Minibinder designs against a Sedimenticola DUF302 domain-containing protein

The target is a DUF302 domain-containing protein from Sedimenticola.

Target sequence: MRLILFFLLLLPTGLSFAQTPITDVDSPIVIYQISDDYDAIRSNLEIAITGRGMLVSGVLHISDMLNRTAEDTGLANTFYDKAESFEFCNLKLSWQMSDAHPANLSICPLTVGIYSLQDQPGEVFLSYQRPVMLGEAREVEQALIELYEGIIQEAME

Starting binder: GIILLIMPLPGGAEEDLSDEEYEARARERRRAARRATRAFAEGDEDALRRFFRNVEDEYGDNVTLYIKRDEDEYRPFRSPDDARDYVLRVLRQ

Computed backbone of the complex, before any changes:
């Protein structure tokens, strides 16, 4: 009888442990880190956005821009291996932000950053700006956080 | 690389789902898409064939598959068999 109880404690439940950010709870930028291939996480990120029915309206290729302009500007990219910012919109959340205050349109487009660092090979970072806006906006701020968190969680899966 | 998306057409079993069950199915479709995209990157033809078979079994032709190759635009496929043949042809190049 005791051997059966021992076996039950080893059930393969397929537990998925949610990652926590590496930033403090009140950080203006929320950062997640995962040990994985950059292109794999990038593909997961795109699927997490577009699979929710949102359009990626742009991708800023930050590391490519820095590398391409370094000779002319004298600003060498000494930090990124790869770095991109994914831009997207959500019509319902945009409406709610505008309803709270018209100036909140400056928060659009929504963005998630993805980057890897020259001095930390094999590590991929995902980041978003903590939403803070005008008006009676606590509900939409929380909805934006939940959207970013869901996207990033799936990108890291 | 390739990005794959599963987009069910209106009509069918999902019309009667609660919001919670609809979102659960949407999450599962995104998970399957991630696995297929990774299977392509790894050259795993058997996993890709299983993916398209599962889509056919669940949706039949009541689905659109969107496939993006590198930085090209998304290309729609109304047939899982046509989408499979395209993806396998690209993999073999």
């Amino acid at each position: 009888m005791r051997l059966i109880l021992f076996f039950l404690l080893l059930l393969p439940t397929g537990l998925s442990f949610a990652q926590t950010p590496i930033t403090d709870v009140d950080s203006p930028i929320v950062i997640y880190q995962i040990s994985d291939d950059y292109d794999a996480i990038r593909s997961n990120l795109e699927i997490a956005i577009t699979g929710r029915g949102m359009l990626v309206s742009g991708v800023l290729h930050i590391s490519d821009m820095l590398n391409r302009t370094a000779e002319d500007t004298g600003l060498a990219n000494t930090f990124y291996d790869k770095a991109e910012s994914f831009e997207f919109c959500n019509l319902k959340l945009s409406w709610q932000m505008s309803d709270a205050h018209p100036a909140n349109l400056s928060i659009c487009p929504l963005t998630v950053g993805i980057y890897s660092l020259q001095d930390q090979p094999g590590e991929v970072f995902l980041s978003y700006q903590r939403p803070v806006m005008l008006g009676e906006a606590r509900e939409v701020e929380q909805a934006l956080i939940e959207l970013y968190e869901g996207i990033i969680q799936e990108a890291m899966e | 690389g390739i990005i794959l998306l599963i987009m069910p057409l209106p009509g069918g079993a999902e019309e009667d789902l609660s919001d919670e069950e609809y979102e659960a199915r949407a999450r599962e479709r995104r998970r399957a898409a991630r696995r297929a995209t990774r299977a392509f990157a790894e050259g795993d033809e058997d996993a890709l064939r299983r993916f398209f078979r599962n889509v056919e079994d669940e949706y039949g032709d009541n689905v659109t598959l969107y496939i993006k190759r590198d930085e090209d635009e998304y290309r729609p496929f109304r047939s899982p068999d046509d989408a499979r043949d395209y993806v396998l042809r690209v993999l073999r190049q």

All structures and binding effects here come from computation, not from measurement.

The first design carries G1N/R50E. Neither Gly1, at the binder's tip, nor Arg50, in its second helix, has a steady target contact. This binder is predicted to roughly match the starting design. Asn1 only grazes target Ser43 and Glu50 makes no lasting contact, which probably explains the indifference. The starting design stays.

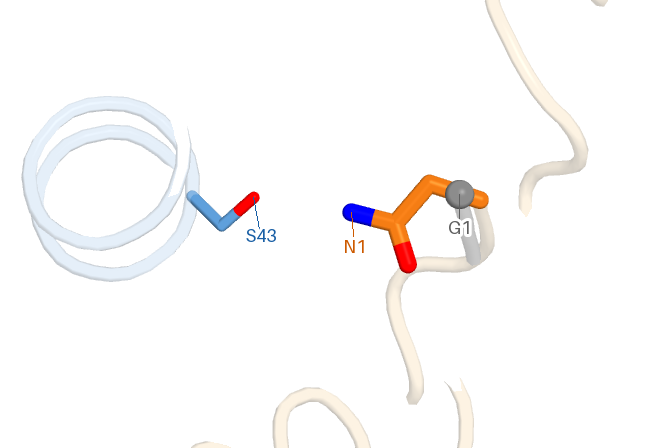
G1N near target Ser43, with the old side chain in gray, the new one in orange and the target in blue. Only one of the repeated predictions is pictured each time, with dashes for its possible hydrogen bonds; only those that persist from model to model count as bonds in the text.

In L5A/R30F/Y74E, the binder's Leu5, on the first strand, rests against target Ile47 and Thr50. Its Arg30, on the first helix, lies against target Gly51 and Arg52 and forms a salt bridge with Glu154, while its loop residue Tyr74 hydrogen-bonds to target Glu46. The variant is predicted to bind far less tightly than the starting design. No reliable binding pose emerges. A smaller hydrophobic side chain, a lost charge pair and an acid placed near Glu46 could each contribute.

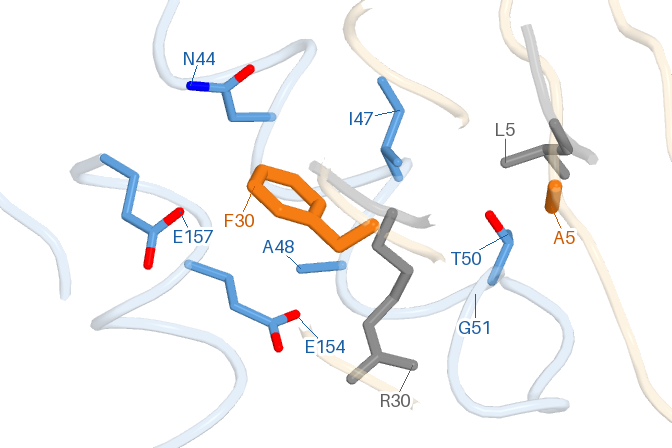
R30F and L5A, with target residues including Ile47, Thr50, Gly51 and Glu154.

I3V/L5F/R34Q changes binder Leu5 again, along with Ile3, which sits against target Ser43 and Ile47, and Arg34, which lies along target Asn44 and Ile47 and pairs with Glu154 and Glu157. The modeled complex suggests that these swaps greatly loosen binding. Val3 meets target Glu46 and Ile47, and Phe5 leaves Ile47 for Thr50 and Gly51. Gln34 hydrogen-bonds to the target backbone at Asn44 and Glu154 but cannot form salt bridges. Binder Arg27 takes over the acids Glu154 and Glu157, and Arg38 pairs with target Asp36, apparently without making up for the altered packing or the lost charge.

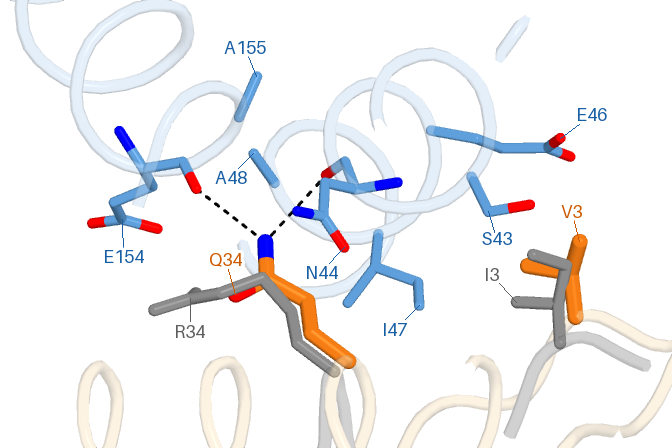
R34Q and I3V, with target residues including Ser43, Asn44, Ile47 and Glu154.

R30L/R38S/E71D replaces binder Arg30, the partner of target Glu154; Arg38, which brushes target Asp36, Ala40 and Asn44; and Glu71, whose salt bridge links a binder loop to target Arg42. The predicted outcome is a much less stable complex. The binder sits differently, with Leu30 only skimming target Ile47, Thr50 and Gly51, and neither Ser38 nor Asp71 holding a contact. The lost charge pairs may have been fixing its orientation.

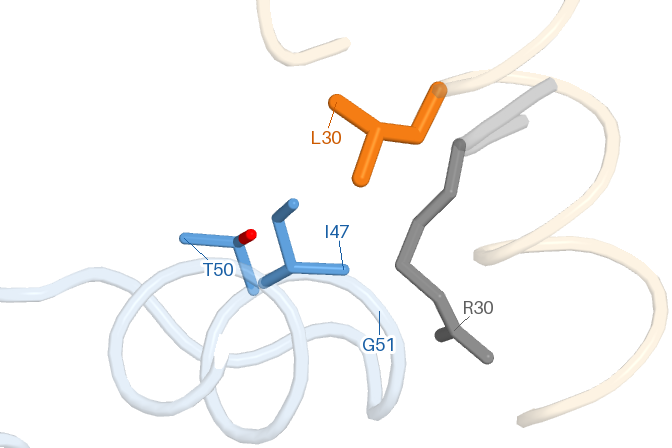
R30L with target Ile47, Thr50 and Gly51, the old binder laid onto the new pose.

I3N/E23Y/Y74W alters binder Ile3, against target Ser43 and Ile47; Tyr74, bonded to target Glu46; and Glu23, a helix residue with no steady contact. Predicted recognition of the target is far poorer than in the starting design. The binder finds no convincing placement. Asparagine puts a polar group against a hydrophobic side chain and tryptophan lacks tyrosine's hydroxyl, so either could be responsible.

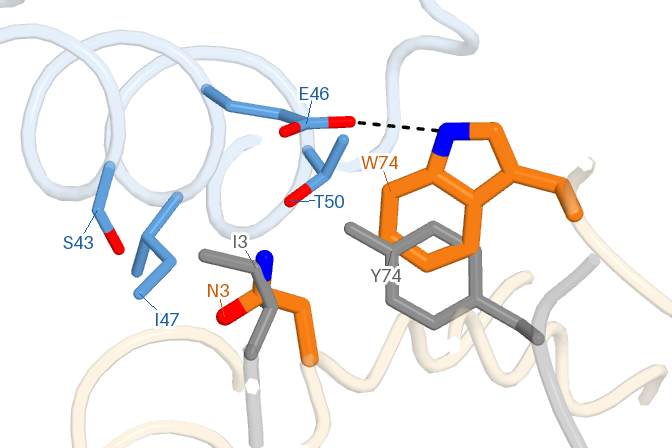
I3N and Y74W with target Ser43, Glu46, Ile47 and Thr50.

R34F/R38K/Y74S involves binder Arg34, paired with target Glu154 and Glu157; Arg38, lightly touching around target Asp36; and Tyr74, bonded to target Glu46. Following these swaps, the binder is expected to bind much more weakly. Its position on the target is uncertain. Phenylalanine offers the acids no countercharge, and serine is probably too short to reach Glu46.

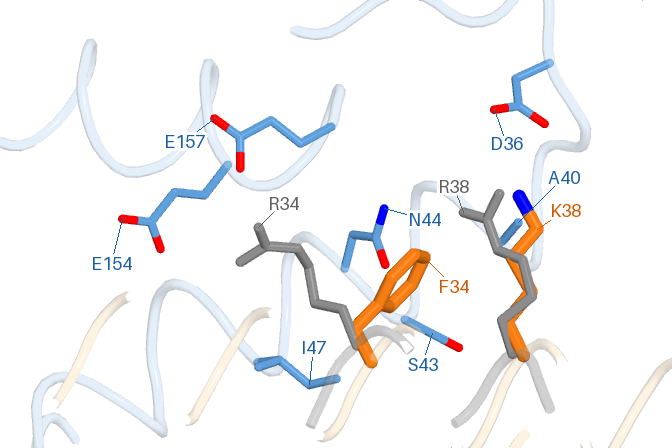
R34F and R38K near target Asp36, Asn44, Ile47, Glu154 and Glu157, the variant laid onto the earlier design's pose.

In S18D/R27E/E71D, binder Ser18 is a loop residue with no steady contact, Arg27 grazes target Glu154, and Glu71 pairs with target Arg42. This binder is predicted to fall far short of the starting design. Asp18 stays clear of the target, Glu27 brings a negative charge close to Glu154, and the shorter Asp71 hardly reaches Arg42. Repulsion and the lost salt bridge plausibly outweigh new contacts from binder Arg34 and Arg38 to target Glu157 and Asp36, respectively.

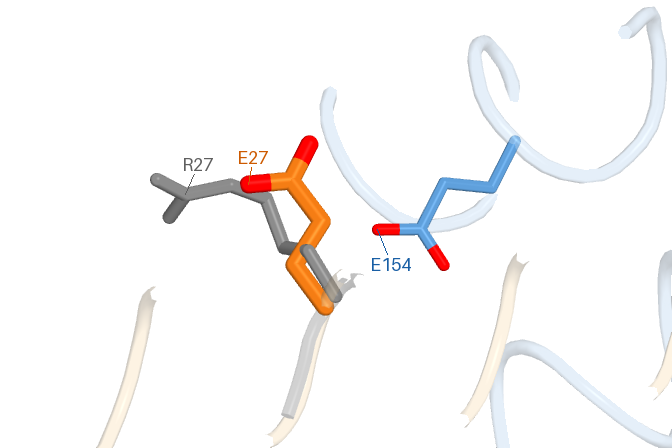
R27E beside target Glu154.

R27K/I67V/D72G changes binder Arg27, at the fringe of target Glu154, plus Ile67 in the second strand and Asp72 in a loop, neither of which has a steady contact. The variant is predicted to bind more tightly than the starting design. Lys27 still only grazes Glu154, and Val67 and Gly72 gain no contacts, so the interface does not explain the gain. Glycine might ease the turn next to binder Glu71, but no swap is tested alone. All three carry forward in the best design so far.

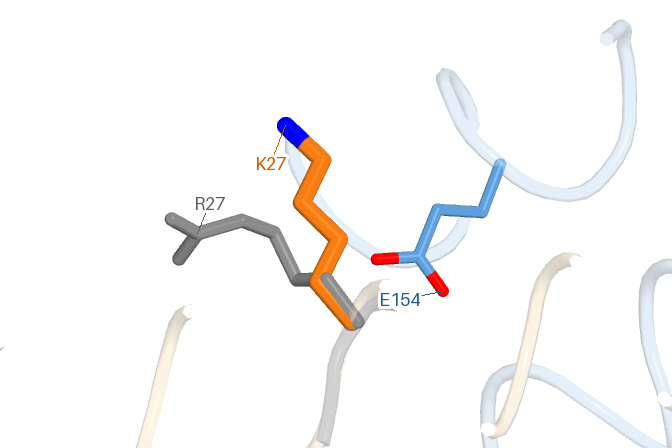
R27K beside target Glu154.

In that background, R31Y/A33N/E71S replaces binder Arg31, here paired with target Glu157; Ala33, just touching target Ile47; and Glu71, paired with target Arg42. The modeled complex suggests much looser binding than for the best design so far. It yields no dependable pose. Losing the charged partners of Glu157 and Arg42 is a likely cause, and polar Asn33 may sit poorly beside Ile47.

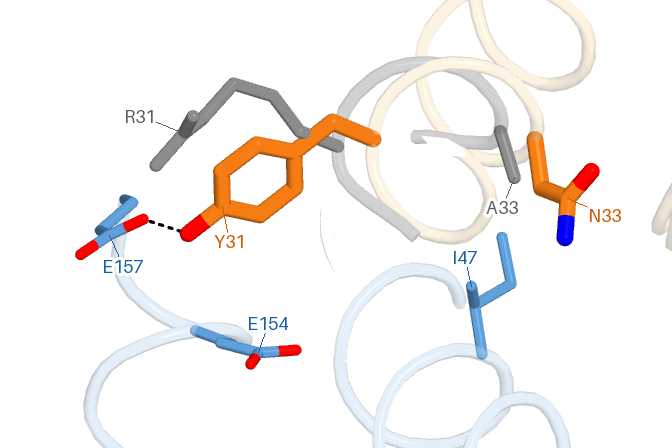
R31Y and A33N with target Ile47, Glu154 and Glu157.

R30N/A33I keeps to the binder's first helix, where Arg30 contacts target Gly51, Arg52 and Glu154 and Ala33 skims target Ile47. The computed outcome is a strongly destabilized complex. No clear docking arrangement is found. Asparagine has neither arginine's reach nor its charge, and isoleucine may crowd a spot that suits alanine.

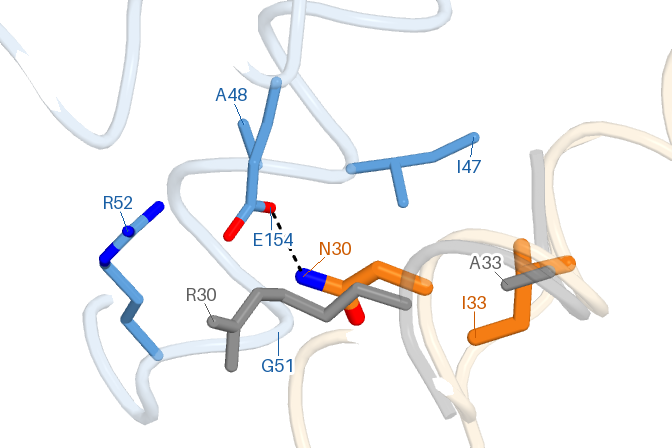
R30N and A33I, with target residues including Ile47, Gly51, Arg52 and Glu154.

L5N/R30A/E71L swaps binder Leu5, against target Ile47 and Thr50, together with Arg30 and Glu71, the partners of target Glu154 and Arg42. Recognition is predicted to be much poorer than in the best design so far. The pose is again unresolved, perhaps because hydrophobic packing and charge pairing are removed together.

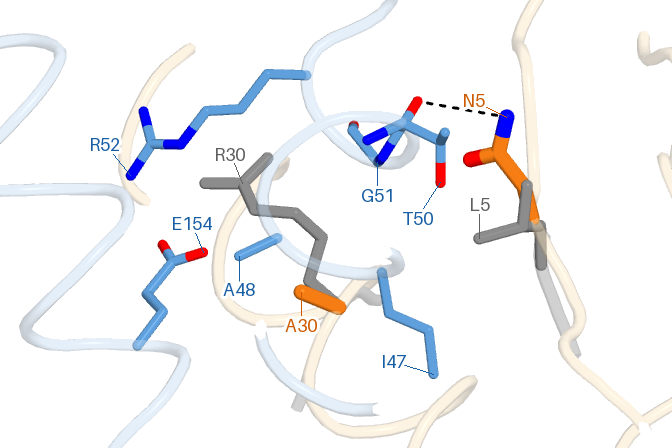
R30A and L5N, with target residues including Ile47, Thr50, Arg52 and Glu154.

I3L/K27R exchanges binder Ile3, against target Ser43 and Ile47, for its isomer, and returns Lys27, grazing target Glu154, to arginine. Following these swaps, the binder is expected to bind more weakly. Leu3 keeps the old contacts and adds target Glu46, while Arg27 grazes Glu154 as lysine does, so the contacts offer no clear cause. Isoleucine's branching may suit the strand better, or lysine may be preferred at position 27.

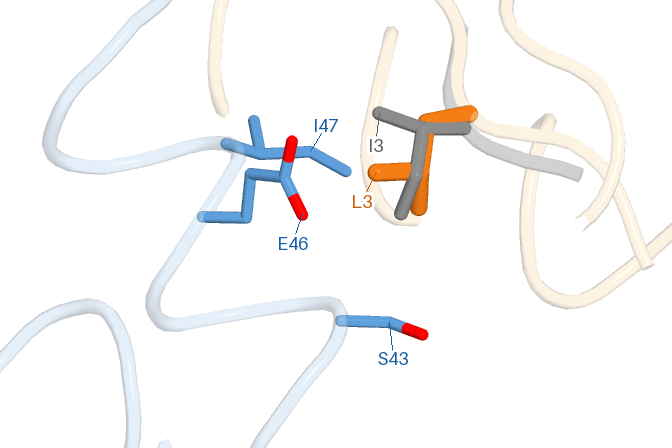
I3L with target Ser43, Glu46 and Ile47.

R34K/K68N changes binder Arg34, which lies along target Asn44 and Ile47 and pairs with Glu154 and Glu157, and Lys68, which pairs with target Glu46 from the second strand. This binder is predicted to underperform the best design so far by a wide margin. Lys34 keeps Asn44, Ile47 and the Glu157 salt bridge but only hydrogen-bonds to the backbone of Glu154. Asn68 likewise holds Glu46 by a hydrogen bond. Trading salt bridges for hydrogen bonds seems costly, even though binder Ile3 newly meets target Glu46 and binder Glu71 bonds to target His61.

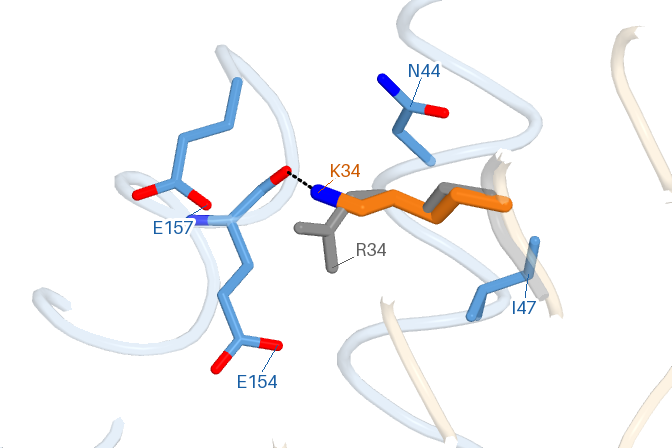
R34K with target Asn44, Ile47, Glu154 and Glu157.

R35K/N62D changes binder Arg35 in the first helix and Asn62 in a loop, neither in steady contact with the target. The variant is predicted to bind more tightly than the best design so far. Lys35 and Asp62 make no steady contacts either, so any benefit is presumably indirect, perhaps through the binder's own fold. Both swaps carry forward.

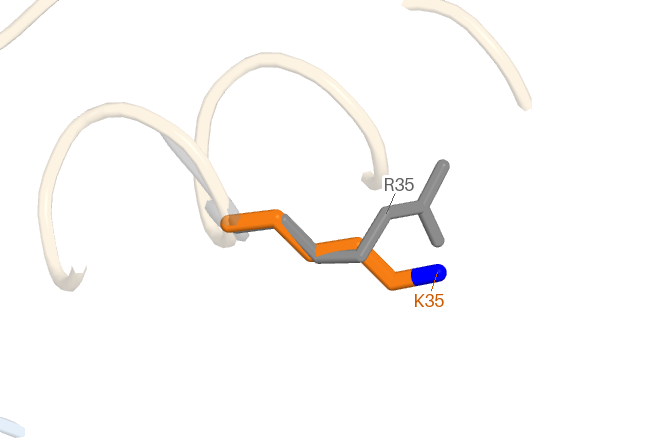
R35K, with no target residue close enough to be drawn.

L4P/R38L replaces binder Leu4, which brushes target Ile47 from the first strand, and Arg38, which now forms a salt bridge with target Asp36. The modeled complex suggests that binding loosens sharply relative to the best design so far. Neither new residue holds a contact, binder Thr37 loses target Ile47, and binder Glu71 comes near the like-charged target Glu84. Proline may distort the strand, and leucine cannot pair with an acid.

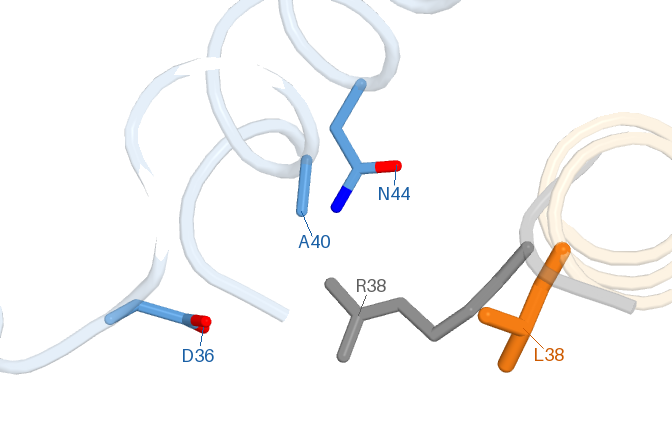
R38L with target Asp36, Ala40 and Asn44.

The best design overall carries R27K/R35K/N62D/I67V/D72G. It is predicted to bind better than the starting design, with a confidently modeled interface.

Final binder: GIILLIMPLPGGAEEDLSDEEYEARAKERRRAARKATRAFAEGDEDALRRFFRNVEDEYGDDVTLYVKRDEGEYRPFRSPDDARDYVLRVLRQ

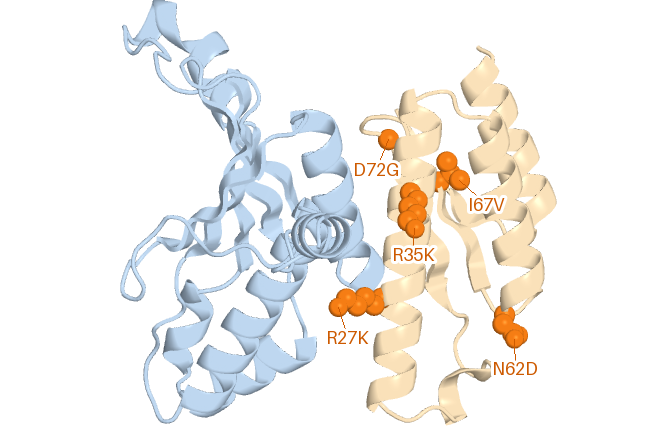
The final complex, with the target in pale blue, the binder in pale orange and the side chains that differ from the start as orange spheres.

The predictions favor a binder that covers target Ile47 and its neighbors on the helix. Binder Ile3, Leu5 and Thr37 and the long side chain of Arg34 surround Ile47, while Met7 lies against target Gly51. Medium-sized aliphatic residues appear to suit binder positions 3 and 5, and a small one position 33.

Around that patch, the models favor long side chains of complementary charge. Binder Arg30 pairs with target Glu154, despite the nearby target Arg52, and binder Arg34 pairs with Glu154 and Glu157. Binder Arg38, Lys68 and Glu71 meet target Asp36, Glu46 and Arg42, respectively, and the hydroxyl of binder Tyr74 suits hydrogen bonding to target Glu46 and Thr50.

Because swaps always come in groups, these individual preferences remain inferences. The predictions argue against shortening or neutralizing the charged contacts, placing an acid near target Glu154, putting asparagine beside target Ile47, or adding proline to the binder's first strand. The predicted gains come from swaps at or beyond the edge of the interface that leave its central residues in place.